Designing a nanobody against YhbY from Lacticaseibacillus rhamnosus

The target is a small RNA-binding protein of the YhbY family from Lacticaseibacillus rhamnosus. The site considered here is one face of a helix and the loop that follows it, together with a neighbouring helix end and the chain's N terminus.

The target sequence: MLTGKQKRYLRSLAMTTKPLIQVGKNGLGDAFVAGVKDAIETRELVKISLLPTADDTPQEVADTLQAAIAGLEVAQIIGRTVIVYKQAEKSEHRRISLEVNAR

The starting nanobody (VHH): QVQLQESGGGLVQAGGSLRLSCAASAAVSSFKYVGWYRQAPGKERAAAAAAINGRQRYAADSVKGRFTISRDNAKNTVYLQMNSLKPEDTAVYYCAASYDANGRDRYWGQGTQVTVSS

Computed backbone of the complex, before any changes:
Amino acid sequence: MLTGKQKRYLRSLAMTTKPLIQVGKNGLGDAFVAGVKDAIETRELVKISLLPTADDTPQEVADTLQAAIAGLEVAQIIGRTVIVYKQAEKSEHRRISLEVNAR
Amino acid sequence: QVQLQESGGGLVQAGGSLRLSCAASAAVSSFKYVGWYRQAPGKERAAAAAAINGRQRYAADSVKGRFTISRDNAKNTVYLQMNSLKPEDTAVYYCAASYDANGRDRYWGQGTQVTVSS
């Protein structure tokens, strides 16, 4: 479980993180979920932006990812952006989570 | 400390239905996260369907509209109703539950085999 201090750290990192994944008209299907799952394994913190053409809401993106990817946490929803965090499964991919756990 | 035990798997013909059960040693009404996962031969275990706060929020494209999570709080049991089964649904099915809506610190069952013949 993330503490308030850990969440504040993640939000501070997210301020300088560029969006890695975009949600468009095709929505939240398996390809989107798999893309997030793959990206978050190596990056641990992923910023997702919703294109103007997306029919989904940021909250729907967050809910879907939390349900689909166990251990994924929503660090922030701001505007049309969702920032998600997950400690990598493989220890060699853990970088941000090492800092999070130390706090 | 929570134990989960799946049951209800077996062999079923394509087009058939099965209901999987997951008996819990603790009150299922207390779980904020419930997921049903499956692992097909040669594949990684992946979420088939999941619910947060008692509402299904995710189903894989391949099972959408066919698989439904429910619970019976009186029996401390979570269910997966699987309809219109296909050979591609053949897998070991695991229930997972957590007191955390993000699914952290999940408890896992041991799995039940579902085999769908053509």

Residues are numbered sequentially along each chain, not by an antibody scheme. On the target, the main helix supplies D63, T64, Q66, A67 and A68, and the loop from I69 to L72 leads to a strand bearing E73. Nearby lie M1 and the stretch around G29, D30 and V33. All structures and changes in binding described here come from prediction, and none from laboratory measurement.

Each candidate is compared with the reference, the best design up to that point, beginning with the starting nanobody. Mutations are always in the nanobody, and the residues they contact are always the target's.

What happens when G103V and R106V are made in CDR3, where G103 grazes A70 and R106 rests against it? Computed binding goes down, and the candidate has no reliable docked structure. A branched valine may restrict a turn that glycine allows, or it may be too short to stand in for arginine. The two effects cannot be separated.

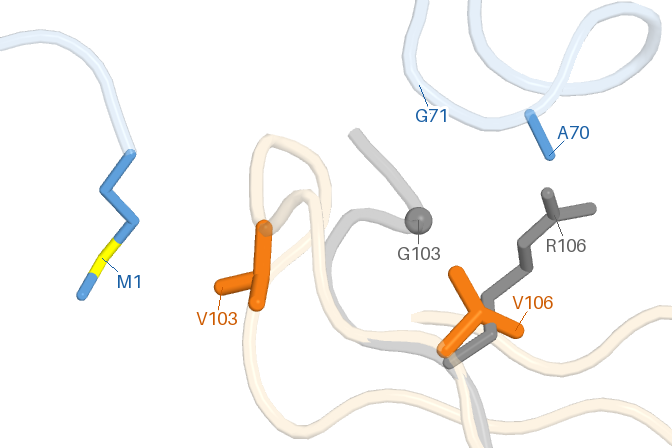
G103V and R106V laid onto the reference pose near target M1, A70 and G71, with old side chains in gray, new ones in orange and target residues in blue. The close-ups each come from a single predicted structure, whose polar contacts are dashed; the text goes by what most predictions agree on, which may be fewer bonds.

Does A101S matter, given that this CDR3 alanine has no consistent contact? The modelled interface is essentially unchanged, so the mutation is not kept. S101 just brushes Q66, while the nanobody's N102 loses its hydrogen bond to Q66. Serine is probably too short to add much from here.

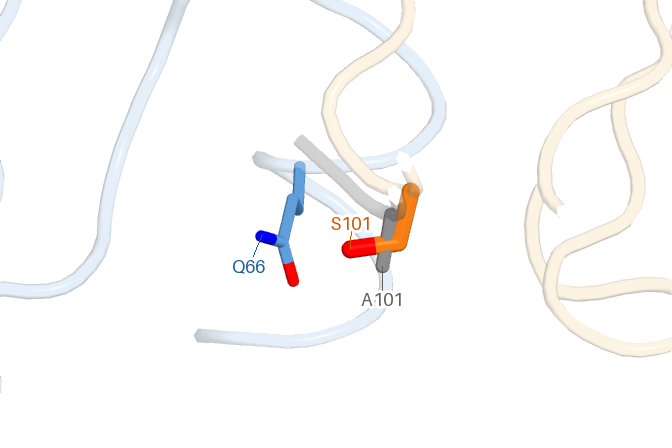
A101S beside target Q66.

How does R106Y fare, putting an aromatic ring where arginine lies against A70? It is expected to reduce affinity, and no dependable pose emerges. A rigid ring may fit less easily than a flexible chain, though the modest original contact does not really explain the loss.

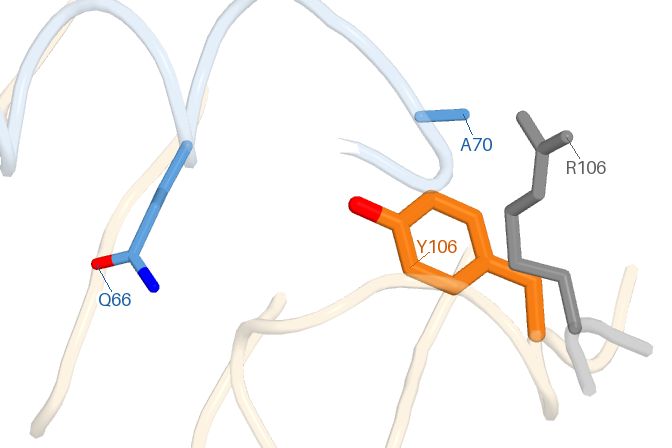
R106Y with target Q66 and A70.

What follows from Y58A in CDR2, where the tyrosine covers A67 and A68? The modelled interface deteriorates, leaving the nanobody's placement uncertain. Alanines on a helix offer a low, nonpolar surface that a ring can lie across, and a methyl group probably cannot reach it.

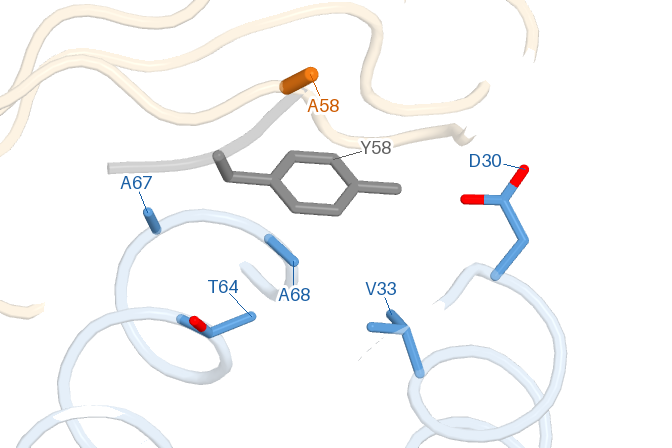
Y58A laid onto the reference pose, with target D30, V33, T64, A67 and A68.

Now take A50S, I52V and G103M together. A50 touches A67, I52 sits against Q66 and A67, and G103 skims A70. What is the effect? Computed binding falls, with no trustworthy pose to inspect. A more polar residue at 50 and a shorter one at 52 could weaken the nonpolar cover over A67, but methionine at 103 may also contribute.

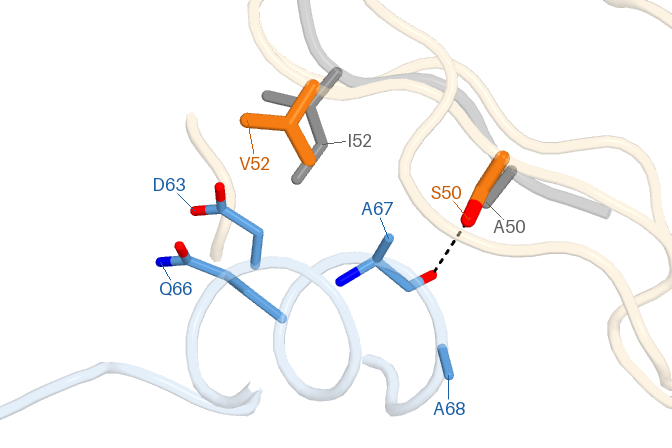
I52V and A50S near target D63, Q66, A67 and A68.

What about I52K with N102G? I52 lies against Q66 and A67, while N102 hydrogen-bonds to Q66 and E73, pairs backbone to backbone with G71, and touches L72 and E73. The pair is expected to reduce affinity, and the complex is not confidently placed. Lysine brings charge to a largely nonpolar contact and glycine removes a well-connected side chain, so either could be responsible.

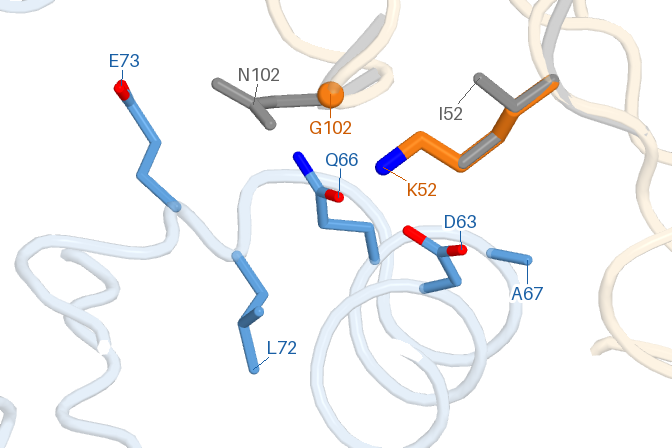
N102G and I52K laid onto the reference pose, with target D63, Q66, A67, L72 and E73.

R57 forms a salt bridge with D63, Y58 covers A67 and A68, and D100 lightly touches M1. Where do R57Y, Y58L and D100G leave the design? The modelled interface deteriorates and no clear binding mode remains. Losing both a charge pair and a flat ring is a plausible cause, although none of these mutations is tested alone.

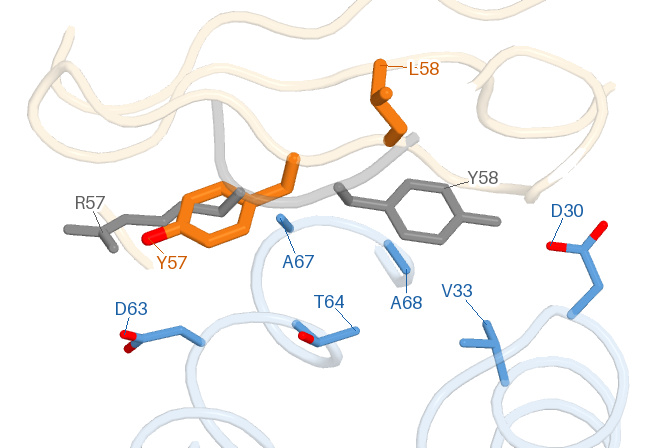
R57Y and Y58L laid onto the reference pose, with target D30, D63, T64, A67 and A68.

What does N102V do by itself, at the residue that links to Q66, G71, L72 and E73? Computed binding goes down, without a credible pose. Valine is close to asparagine in size but has no side-chain hydrogen-bonding groups, and its branching may disturb the backbone pairing with G71. This suggests that the polar amide matters.

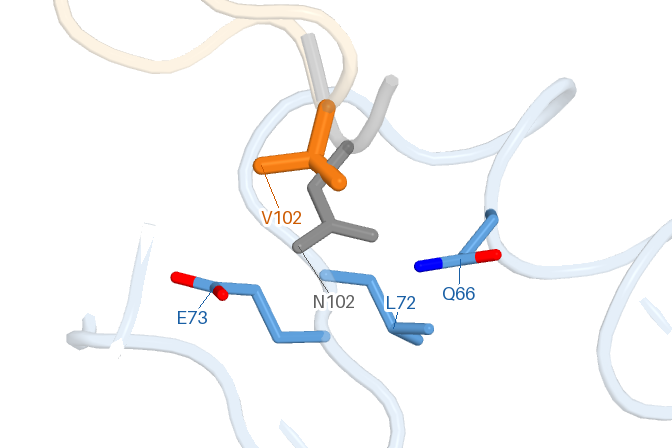
N102V with target Q66, L72 and E73.

What comes of A101R, again at the alanine with no consistent contact? The modelled interface improves greatly, and this candidate becomes the reference. R101 forms a salt bridge with D63, hydrogen-bonds to Q66 and lies along it. N102 now packs against Q66 and G71 but gives up its hydrogen bond to Q66. The nanobody's Y33 also loses its bond to the A67 backbone, and R106 leaves A70. Arginine apparently has the reach and charge that alanine and serine lack, enough to outweigh those losses.

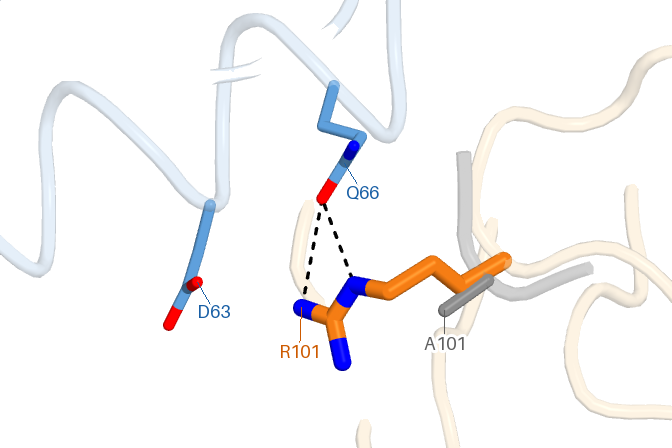
A101R with target D63 and Q66.

R55 and Q56 in CDR2 make no lasting contact, whereas R101 holds D63 and Q66. What results from R55I, Q56E and R101S? Computed binding drops steeply, and the pose becomes unreliable. Since serine at 101 performed like alanine earlier, giving up the arginine could account for much of the drop. The shift toward negative charge may also be unfavorable near an acidic site.

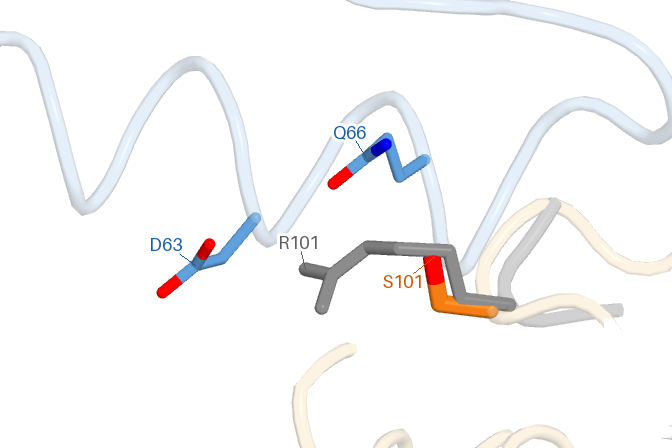
R101S with target D63 and Q66.

Does K32R in CDR1 make a difference, when the lysine has no regular contact with the target? Predicted affinity stays about level, and the reference stands. R32 finds no partner either, as might be expected for a swap that preserves charge away from the contact surface.

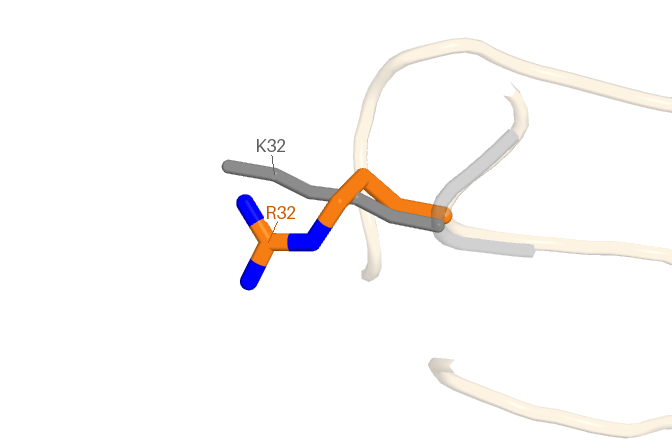
K32R, with no target residue close enough to be drawn.

How do R101Y and R104H compare, where R101 engages D63 and Q66 and R104 now hydrogen-bonds to the G71 backbone? They are expected to reduce affinity sharply, and no convincing complex is predicted. Tyrosine is large but cannot form the salt bridge with D63, which is a likely cause. The histidine's share is unknown.

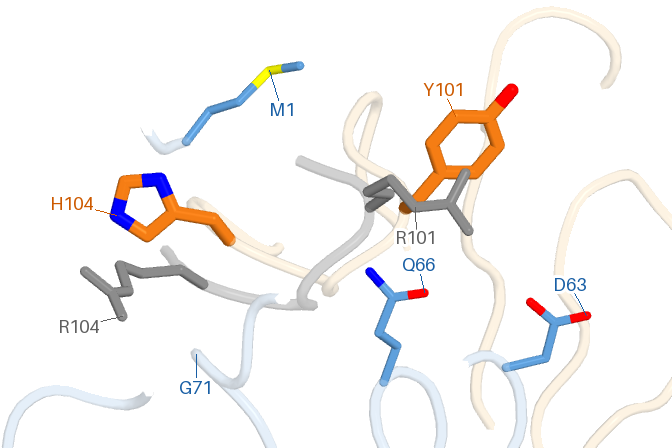
R104H and R101Y with target M1, D63, Q66 and G71.

Consider A50N, I52W and R57H. A50 touches A67, I52 meets Q66 and A67, and R57 pairs with D63 while its backbone hydrogen-bonds to T64. What changes? The modelled interface deteriorates severely, with no settled pose. The larger side chains at 50 and 52 may crowd the helix, and histidine, shorter and mostly uncharged, would be a weak partner for D63.

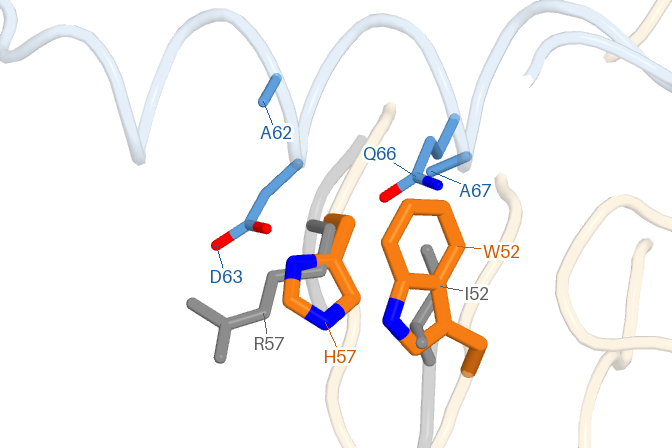
I52W and R57H with target A62, D63, Q66 and A67.

What is the effect of R57Y with R104Q, replacing the arginines that contact D63 and T64 on one side and G71 on the other? Computed binding goes far down, and the docking is uncertain. Glutamine could in principle still donate a hydrogen bond to G71, but tyrosine cannot supply a charge for D63. That points tentatively to position 57.

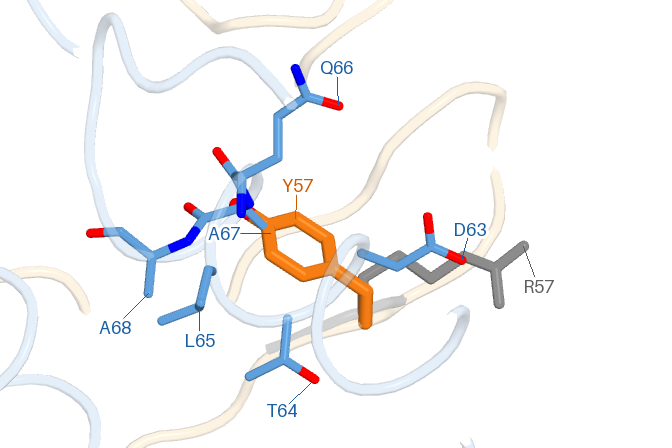
R57Y laid onto the reference pose, with target D63, T64, Q66, A67 and A68.

And G103H with R104M, where glycine only skims A70 and arginine bonds to the G71 backbone? This pair is expected to enhance affinity greatly and is carried into a new reference. H103 hydrogen-bonds to the backbone of Q66 and A67 and rests on A70, while M104 lies over A70 and G71. A50's packing on A67 and N102's on Q66 fall away.

The end of a helix exposes backbone carbonyls, which histidine can bond to and the valine and methionine side chains tried at 103 cannot. Methionine at 104 plausibly suits the small residues of the loop. The gain belongs to the pair, since neither mutation is tested alone.

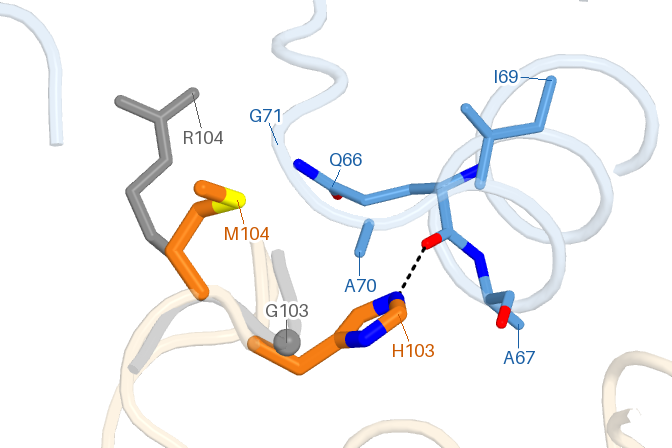
G103H and R104M with target Q66, A67, I69, A70 and G71.

In this reference, Y58 covers A67 and A68 and hydrogen-bonds to D30, A59 grazes D30, and D100 sits near the like-charged E73. What do Y58N, A59P and D100S bring? The modelled interface deteriorates badly, and no well-defined pose is found. Any relief of repulsion at 100 is probably outweighed by the missing ring, by proline's constraint on the backbone, or by both.

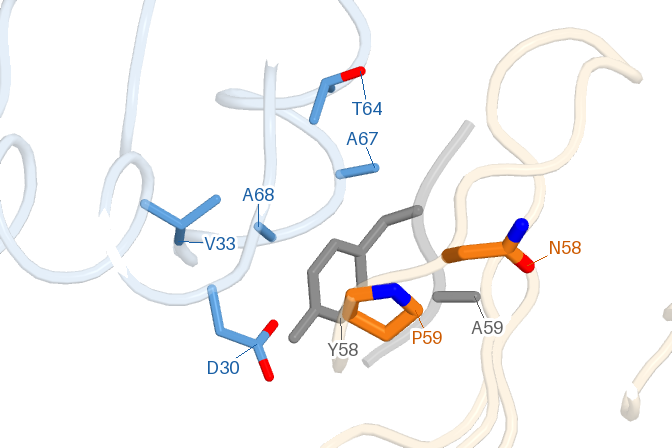
Y58N and A59P laid onto the reference pose, with target D30, V33, T64, A67 and A68.

What does A50P do, now that the alanine only just reaches A67? Computed binding plunges, and the nanobody has no confident placement. So slight a contact cannot explain this. Proline lacks a backbone amide hydrogen and may distort the strand that supports CDR2.

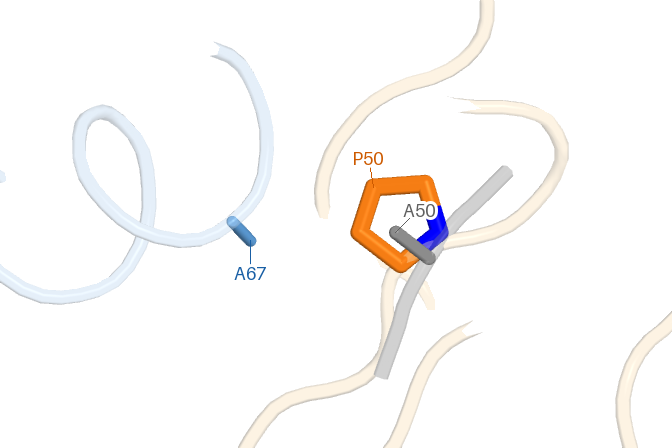
A50P beside target A67.

How does the design respond to K32R, I52L and Y58F, when K32 has no partner, I52 rests on A67, and Y58 covers A67 and A68 while bonding to D30? The modelled interface improves, and this candidate becomes the reference. R32 still makes no regular contact, L52 reaches D63 as well as A67, and F58 keeps the packing without the hydrogen bond. K32R was neutral earlier, so the gain probably comes from 52, 58 or both. The ring at 58 seems to matter more than its hydroxyl.

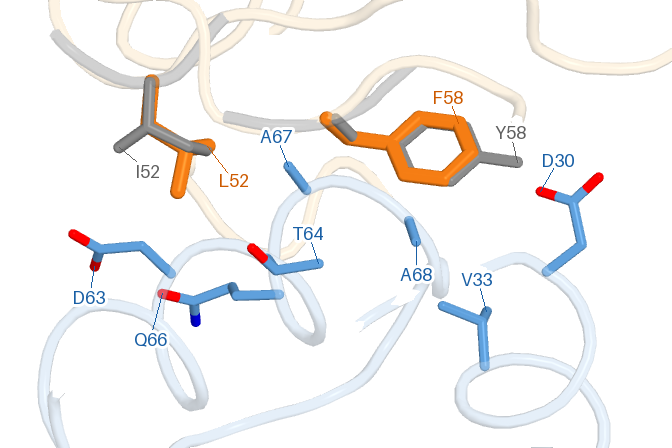
Y58F and I52L with target D30, D63, T64, Q66, A67 and A68.

The best design overall carries K32R, I52L, Y58F, A101R, G103H and R104M. Its predicted interface is confident, and its computed binding is far above that of the start.

The final sequence: QVQLQESGGGLVQAGGSLRLSCAASAAVSSFRYVGWYRQAPGKERAAAAAALNGRQRFAADSVKGRFTISRDNAKNTVYLQMNSLKPEDTAVYYCAASYDRNHMDRYWGQGTQVTVSS

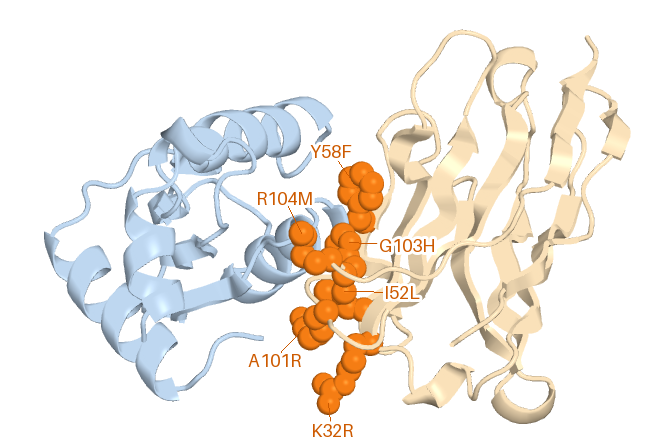
The final complex, with the target in pale blue, the nanobody in pale orange and side chains that differ from the start as orange spheres.

The predictions favor a nonpolar cover over the target's A67 and A68, provided by the nanobody's Y33, a small A50, an aliphatic residue such as leucine at 52 and an aromatic ring at 58. Beside it, they favor arginines at 57 and 101 for the target's D63, with R101 also engaging Q66. Along the helix end and loop, the preferred set is asparagine at 102 for G71 and E73, histidine at 103 for the exposed backbone, and methionine at 104 over A70 and G71. Framework residue D61 contacts the target's G29 and D30 in both the starting and final designs but is never varied.

The predictions argue most directly against alanine at 58, valine at 102, proline at 50 and, in the starting design, tyrosine at 106. Candidates that give up either arginine facing D63, or put charge or a bulky ring at 52, also do poorly in the models, though always alongside other mutations.